# Substitutions in a minibinder against an Epulonipiscium transcriptional repressor

The target was a transcriptional repressor from unclassified Candidatus Epulonipiscium.

Target sequence: MAYNTKNRQQLLEIIKSQKDRYIAIDEIHAALEKQNIKMSLSTIYRYIDYLQEENLVSQYIDVNDKKSYFRYIGDNPDCKQHLHLKCTQCGITIHLPPDTLNQDNIQDFKIEYNSSIINGICKNCQ

Starting binder sequence: QEFDPDDLREYRYYDEDDDADETVFELEDDDGNPLLLVSVRERDDDDRVEVTWRLPDRFERASPIVPKEEREERVRAYAREGLARLQ

Predicted complex (target, then binder):
Amino acid sequence: MAYNTKNRQQLLEIIKSQKDRYIAIDEIHAALEKQNIKMSLSTIYRYIDYLQEENLVSQYIDVNDKKSYFRYIGDNPDCKQHLHLKCTQCGITIHLPPDTLNQDNIQDFKIEYNSSIINGICKNCQ
Amino acid sequence: QEFDPDDLREYRYYDEDDDADETVFELEDDDGNPLLLVSVRERDDDDRVEVTWRLPDRFERASPIVPKEEREERVRAYAREGLARLQ
């Protein structure tokens, strides 16, 4: 597991240093380069995926610039977890950002985000 | 219109944390933002490779582990799939 490695720990520290502020992928990449850490964008995204699965980092996509932004949430363990969308036509599965649904309850049902999958048809299959 | 697979730029990395060679094929927009990432992670002592496909702006990804001999076919298939979805 890559979580406790030197370069990946430094990536986590960069995100943690922002506290309540979100940081974009290009800023993370630039901060790593400043420290002479050559990490590909693919590796950065993969480790962030791990951090999101561990509920240490939250993400949103800004609707204006379409960039992904991340914030450390490990000090706030009651943040929402991800939902999954699955295309019933092609099988693509994606993780919804934690803030996508602004309701914890629907029709007196408490939503169990960790175990829920929302089936649909992706844009390419419509 | 189809993107040309030759439009992907190839980058090579060594990931010292995983002791793995990484090759990343990247498509960028005009501002340098990544639109598609296809990466291969390989170790000398493993006859399998991990091929990762990602559309950063859409939260779409896959990362299967495949035999080394399937590497080129999987990379080409993922490059074509990613380019088609960006159309």

All structures and outcomes here were predicted by a computational model, and none was tested experimentally.

## Aspartate 15 to glutamine, valine 24 to asparagine, arginine 85 to leucine

In the starting binder, Asp15 formed a salt bridge with target Arg8, Val24 grazed target Ser40 and Ser42, and Arg85 made no lasting contact. The candidate underperformed the start by a wide margin in silico and could not be placed reliably on the target. Losing the charge pair may have contributed, but the substitutions were not tested separately.

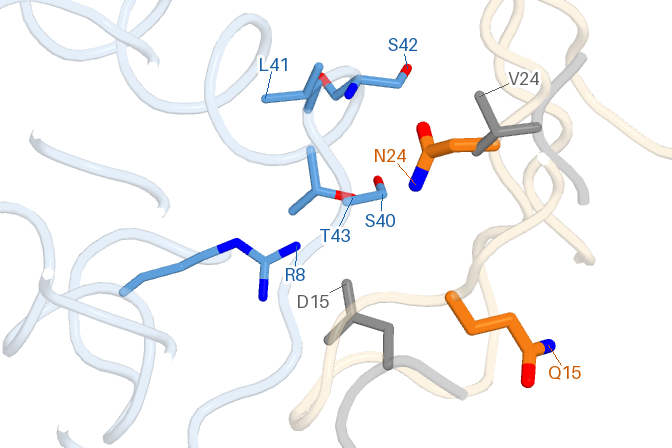
Valine 24 to asparagine and aspartate 15 to glutamine on the earlier pose, with old side chains gray, new ones orange, and target residues including Arg8 and Ser42 blue. In every panel, a dashed line is a polar contact in that particular model; a bond that most other predictions lack is treated as absent in the text.

## Aspartate 17 to lysine, glutamate 22 to aspartate, phenylalanine 59 to isoleucine

Binder Asp17 paired with target Arg8 and hydrogen-bonded to Thr5 and the nearby backbone. Binder Glu22 hydrogen-bonded to target Ser40 and Thr43, while Phe59 lay against target Gln59 and Ile61. The substitutions were predicted to impair binding severely, and no convincing complex emerged. Plausibly, lysine repelled Arg8 and the shorter aspartate fell short of its partners.

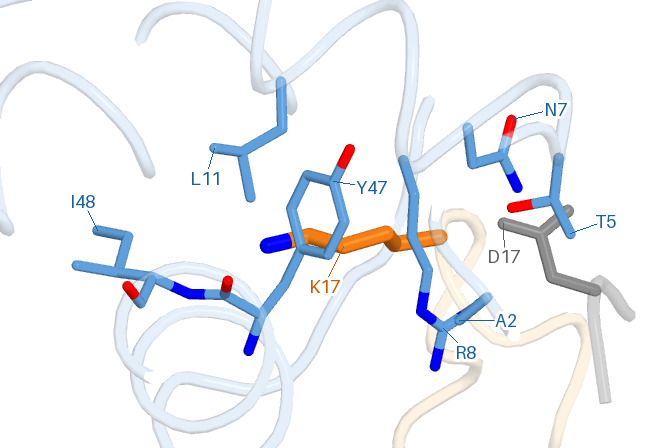
Aspartate 17 to lysine, overlaid on the earlier pose near target Thr5, Asn7 and Arg8.

## Phenylalanine 59 to glutamine

Phe59, on the binder's fifth strand, rested its ring against target Gln59 and Ile61. Glutamine outperformed it in silico, and this candidate became the running best. The new side chain kept both contacts and added a hydrogen bond to target Gln59, while binder Asn33 met target Lys67. An amide probably suited this partly polar patch because it could both pack and hydrogen-bond.

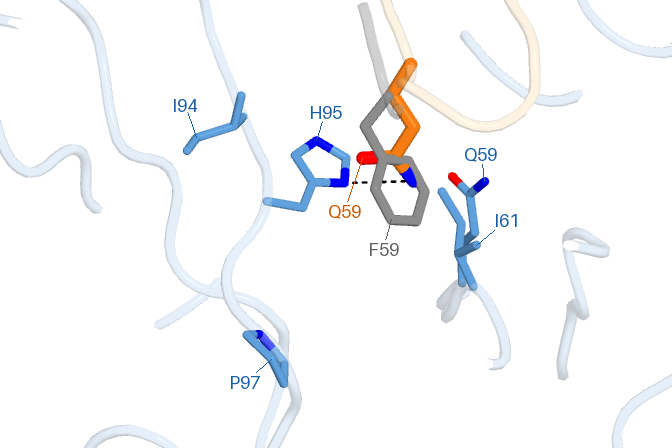
Phenylalanine 59 to glutamine, with target Gln59, Ile61 and His95.

## Aspartate 17 to leucine, glutamate 22 to threonine, arginine 43 to tryptophan

Binder Asp17 engaged the target from Asn4 to Arg8, Glu22 bonded to target Ser40 and Thr43, and Arg43 hydrogen-bonded to target Tyr3. In silico, the candidate greatly underperformed the running best, yielding no dependable placement. Leucine's side chain cannot accept hydrogen bonds and threonine has less reach than glutamate, though any of the substitutions could have been responsible.

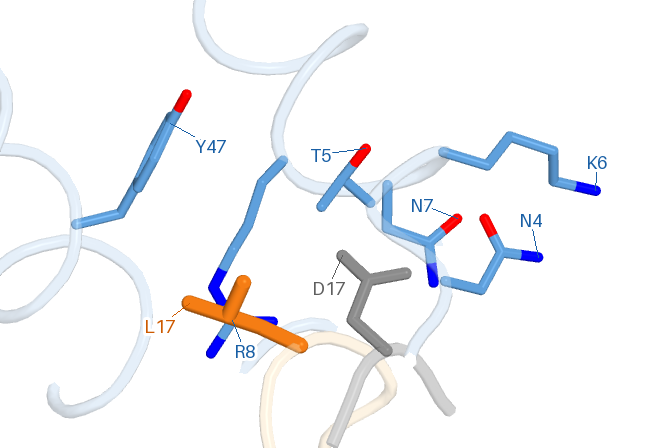
Aspartate 17 to leucine, overlaid on the earlier pose beside target Asn4 through Arg8.

## Aspartate 57 to glutamine

The binder's loop residue Asp57 only brushed target Ile61 and Lys66. Glutamine was predicted to improve binding and was carried forward. It settled against Lys66, perhaps thanks to its extra length. Binder Gln59 meanwhile lost its hydrogen bond to target Gln59, so that bond was apparently dispensable.

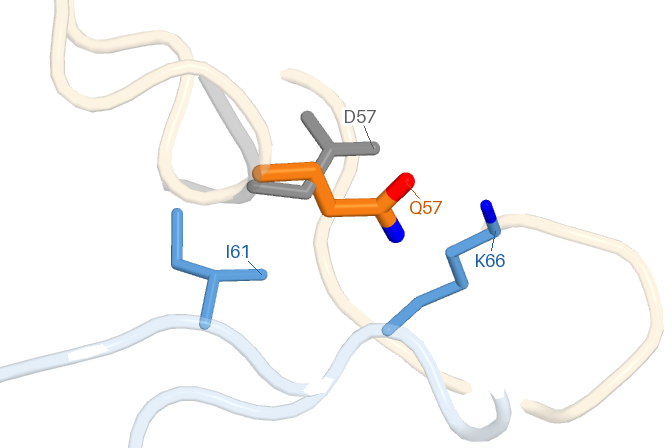
Aspartate 57 to glutamine, with target Ile61 and Lys66.

## Arginine 74 to glutamine

Arg74 sat on the binder's helix without a persistent target contact. Predicted binding was essentially unchanged, and the substitution was not kept. Glutamine made no regular contact either, which likely explained the indifference.

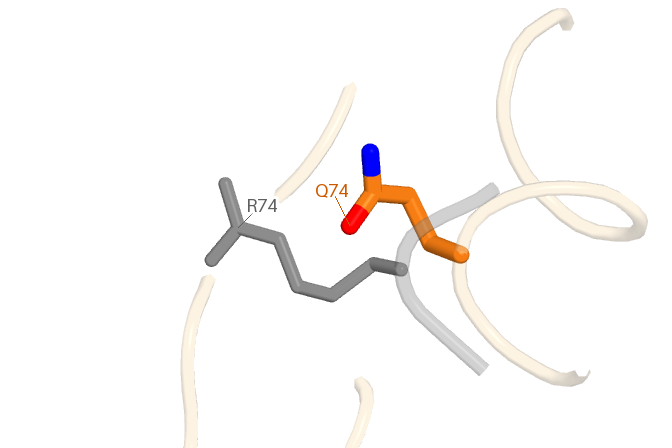
Arginine 74 to glutamine, with no target residue near enough to show.

## Arginine 61 to lysine

On the binder's fifth strand, Arg61 formed salt bridges with target Asp49 and Glu53. The candidate roughly matched the running best in silico, so arginine stayed. Lysine paired only with Asp49, suggesting that a positive charge facing that residue was sufficient.

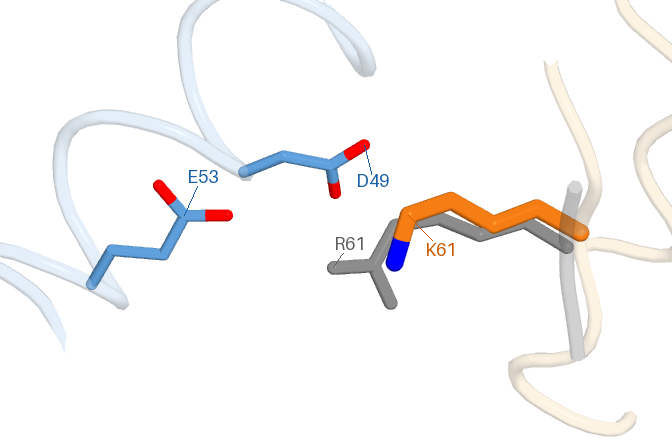
Arginine 61 to lysine, with target Asp49 and Glu53.

## Tyrosine 11 to histidine

Tyr11, on the binder's first strand, had no stable partner on the target. Histidine made little difference to predicted binding and was not adopted. It also stayed out of the interface, and a salt bridge regained between binder Asp17 and target Arg8 brought no evident benefit.

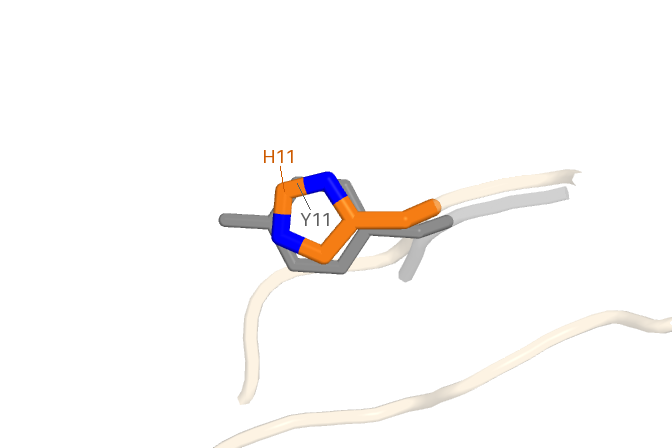
Tyrosine 11 to histidine, with no target residue within drawing range.

## Threonine 52 to serine, proline 64 to valine, glutamine 87 to asparagine

Neither the binder's strand residues Thr52 and Pro64 nor its terminal Gln87 consistently touched the target. This candidate outperformed the running best in silico, and all three substitutions were carried forward.

Of the new residues, only Ser52 reached the target, just skimming Ser42. Elsewhere, binder Asp18 met target Tyr3, binder Trp53 met target Ile92, and binder Arg61 formed a backbone-to-backbone hydrogen bond with target Thr93. Binder Ser39 lost its bond to target Ser42. Valine suits a strand better than proline and may have helped align the one carrying Arg61, but it was never tested alone.

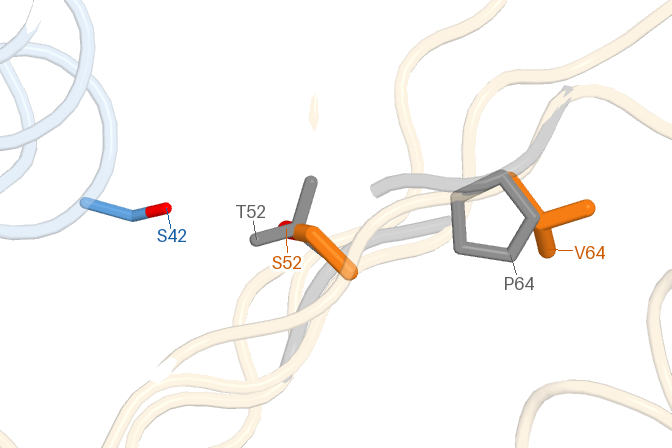
Threonine 52 to serine and proline 64 to valine, with target Ser42 and the old binder overlaid on the new pose.

## Arginine 58 to glutamate

Binder Arg58 made only glancing contact with target Ile61 from a loop. Reversing its charge left predicted binding about level, and the running best stood. Glutamate was equally peripheral, probably why charge mattered little here, although binder Arg61 lost a hydrogen bond to target His95.

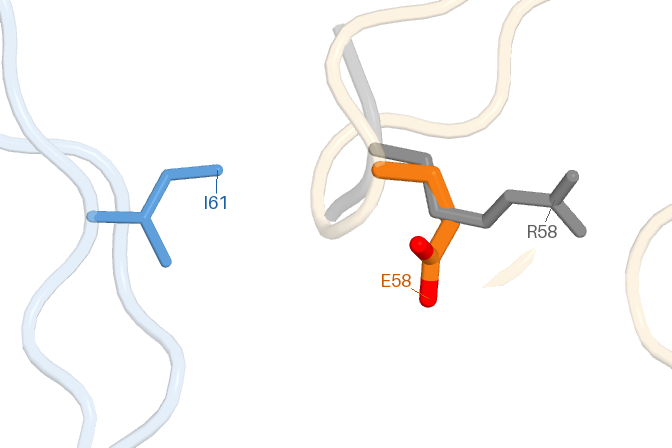
Arginine 58 to glutamate, beside target Ile61.

## Arginine 61 to lysine in the updated binder

By now, binder Arg61 paired with target Asp49, hydrogen-bonded to His95, and met Thr93 through packing and a backbone bond. Lysine again performed comparably in silico and was not kept. It held the Asp49 salt bridge but lost the other partners, and binder Asp18 left target Tyr3. The charge pair seemed to be this position's main contribution.

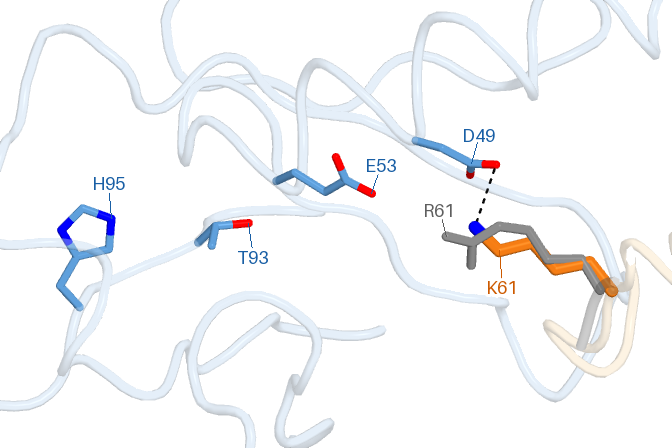
Arginine 61 to lysine, with target Asp49, Glu53, Thr93 and His95.

## Serine 52 to threonine

This substitution restored the binder's original residue where Ser52 lightly touched target Ser42. The candidate was on a par with the running best in silico, so serine remained. Threonine made no sustained contact, while binder Gln59 gained a hydrogen bond to target His95. The earlier gain therefore probably owed more to Val64, Asn87 or both than to Ser52.

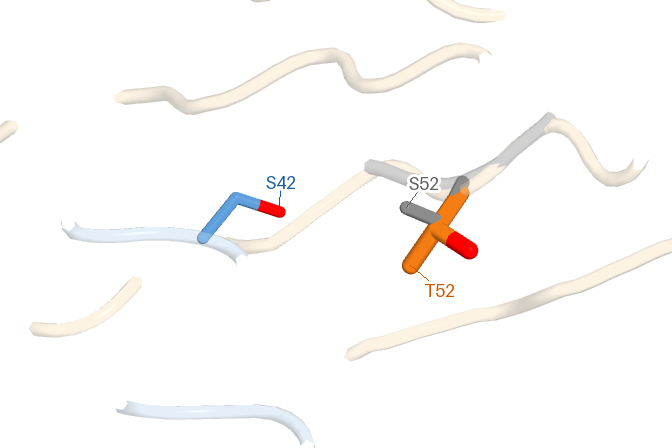
Serine 52 to threonine, near target Ser42.

## Asparagine 33 to valine

Binder Asn33, in a loop, hydrogen-bonded to the backbone of target Asp65 and leaned on Lys67. Valine was predicted neither to improve nor to impair binding appreciably and was set aside. It lay against target Lys66 and Lys67, so added packing may have offset the missing bond.

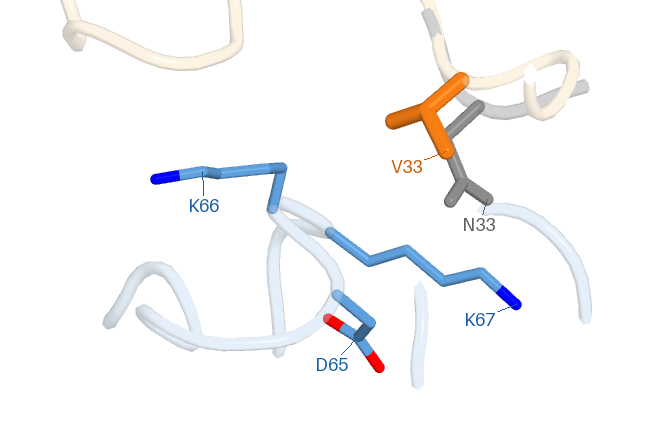
Asparagine 33 to valine, with target Asp65, Lys66 and Lys67.

## Leucine 37 to glutamine

From the binder's third strand, Leu37 nestled against target Leu41, Ser42 and Tyr45. This single substitution was predicted to impair binding sharply and was dropped. Glutamine retained only Ser42. Binder Tyr13 also lost target Met39, Trp53 lost target Ile92, and Arg61 lost its backbone bond to target Thr93. A polar amide probably fitted poorly against the hydrophobic Leu41 and Tyr45, unsettling the wider interface.

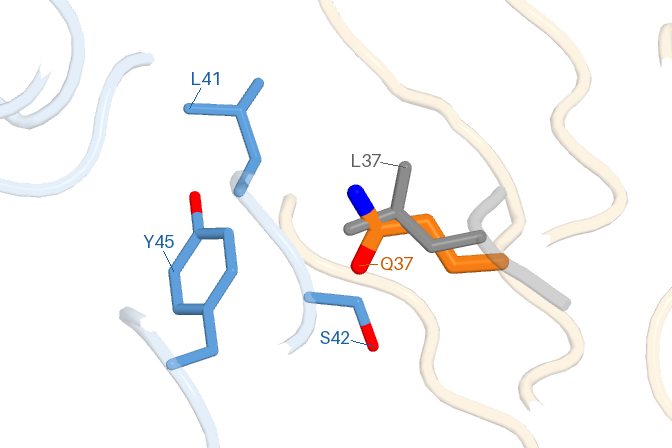
Leucine 37 to glutamine, with target Leu41, Ser42 and Tyr45.

## Aspartate 18 to asparagine, arginine 54 to methionine, arginine 61 to lysine

Binder Asp18 touched target Tyr3 and formed salt bridges with Arg8 and Arg46. Binder Arg54 and Arg61 both paired with target Asp49, the former also contacting Tyr45 and the latter Thr93 and His95. The combination heavily underperformed the running best in silico.

In the candidate, Asn18 and Asp15 hydrogen-bonded to target Tyr47, Met54 kept only target Tyr45, and Lys61 kept the bridge to target Asp49. Since lysine alone had been tolerated, neutralizing position 18, position 54 or both was the likelier cause.

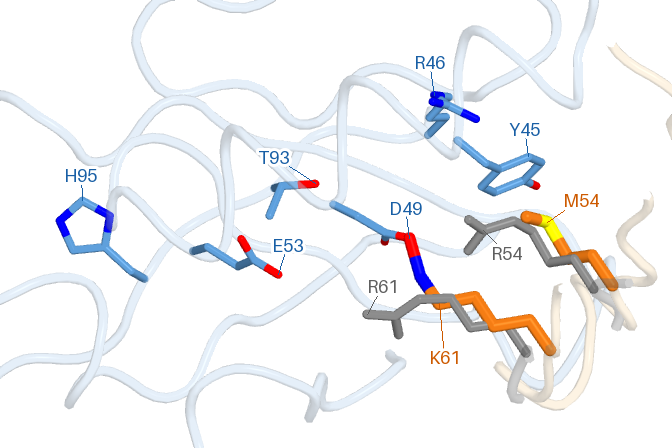
Arginine 61 to lysine and arginine 54 to methionine, with target Tyr45, Asp49, Thr93 and His95.

## Glutamate 16 to tyrosine, aspartate 18 to methionine, proline 34 to glutamate

Among these binder loop residues, Glu16 hydrogen-bonded to target Asn7, Asp18 bridged target Arg8 and Arg46, and Pro34 rested on target Leu41. Predicted binding was greatly impaired, with no trustworthy arrangement of the complex. Removing the salt bridges or putting a charge beside Leu41 could each have hurt, but their effects could not be separated.

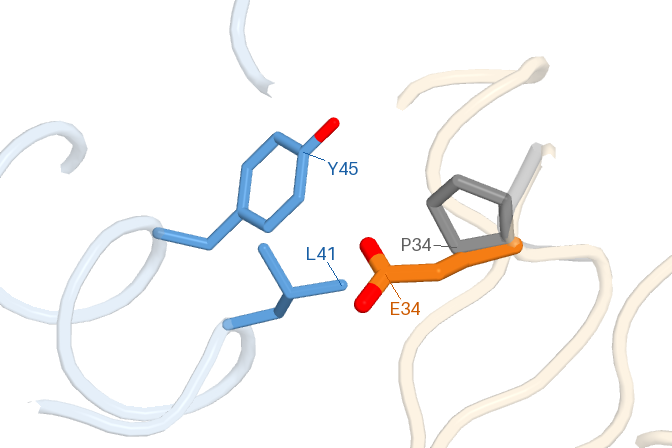
Proline 34 to glutamate, overlaid on the earlier pose near target Leu41 and Tyr45.

## Glutamate 16 to histidine

Here binder Glu16, the hydrogen-bond partner of target Asn7, was replaced alone. The candidate came out about even in silico and was not retained. Histidine merely grazed target Asn4 and Asn7, binder Asp18 lost target Tyr3, and binder Arg61 lost its bond to target His95. The Asn7 bond appeared to matter little.

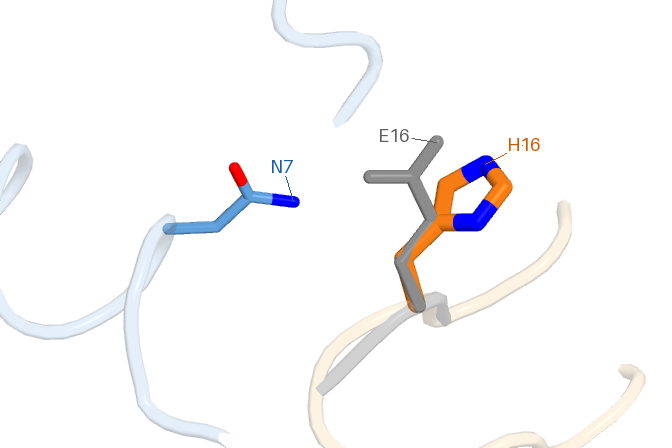
Glutamate 16 to histidine, beside target Asn7.

## Arginine 54 to asparagine

Arg54, on the binder's fourth strand, lay against target Tyr45 and paired with Asp49. Asparagine underperformed it in silico and was not kept. It scarcely reached Tyr45 and made no salt bridge, and binder contacts with target Tyr3, Ile92 and the Thr93 backbone also disappeared. A short, neutral side chain probably could not replace arginine's reach and charge.

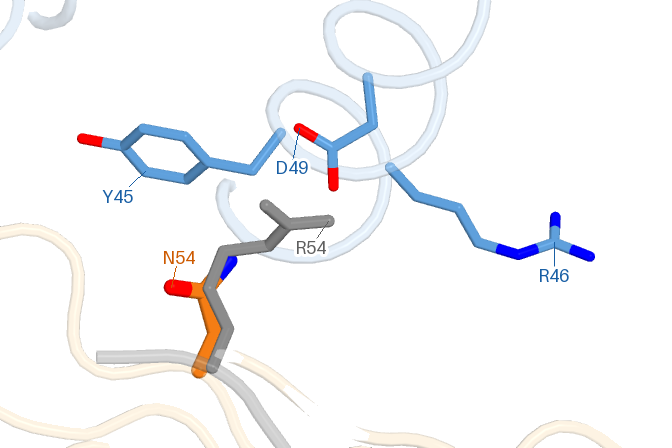
Arginine 54 to asparagine, with target Tyr45, Arg46 and Asp49.

## The overall best design

The best design carried phenylalanine 59 to glutamine, aspartate 57 to glutamine, threonine 52 to serine, proline 64 to valine and glutamine 87 to asparagine. It far outperformed the start in silico, and its interface was predicted with confidence.

Final binder sequence: QEFDPDDLREYRYYDEDDDADETVFELEDDDGNPLLLVSVRERDDDDRVEVSWRLPQRQERASVIVPKEEREERVRAYAREGLARLN

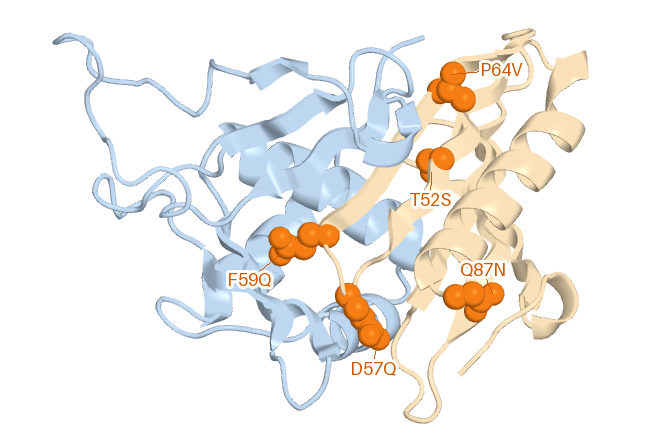
The whole final complex, with the target pale blue, the binder pale orange, and side chains that differ from the start as orange spheres.

## What the predictions favored against this target

The clearest preferences were for a hydrophobic side chain at binder position 37, against target Leu41 and Tyr45, and a long, positive one at position 54, spanning target Tyr45 and Asp49. Binder position 61 also paired with Asp49 and accepted arginine or lysine.

The predictions also appeared to favor acidic binder residues: Asp17 against the target backbone at Asn7 and Arg8, Asp18 between target Arg8 and Arg46, and Glu22 at target Ser40 and Thr43. That evidence was less direct, because these positions changed only in combinations.

Gains came from glutamines at binder positions 57 and 59, facing target Lys66, Gln59 and Ile61, and from the group that removed a strand proline at position 64. Binder positions 11, 16, 33, 52, 58 and 74 tolerated the alternatives tried. The predictions argued against making position 37 polar, putting a short, neutral residue at 54, or stripping the charge from the loop aspartates facing the target's arginines.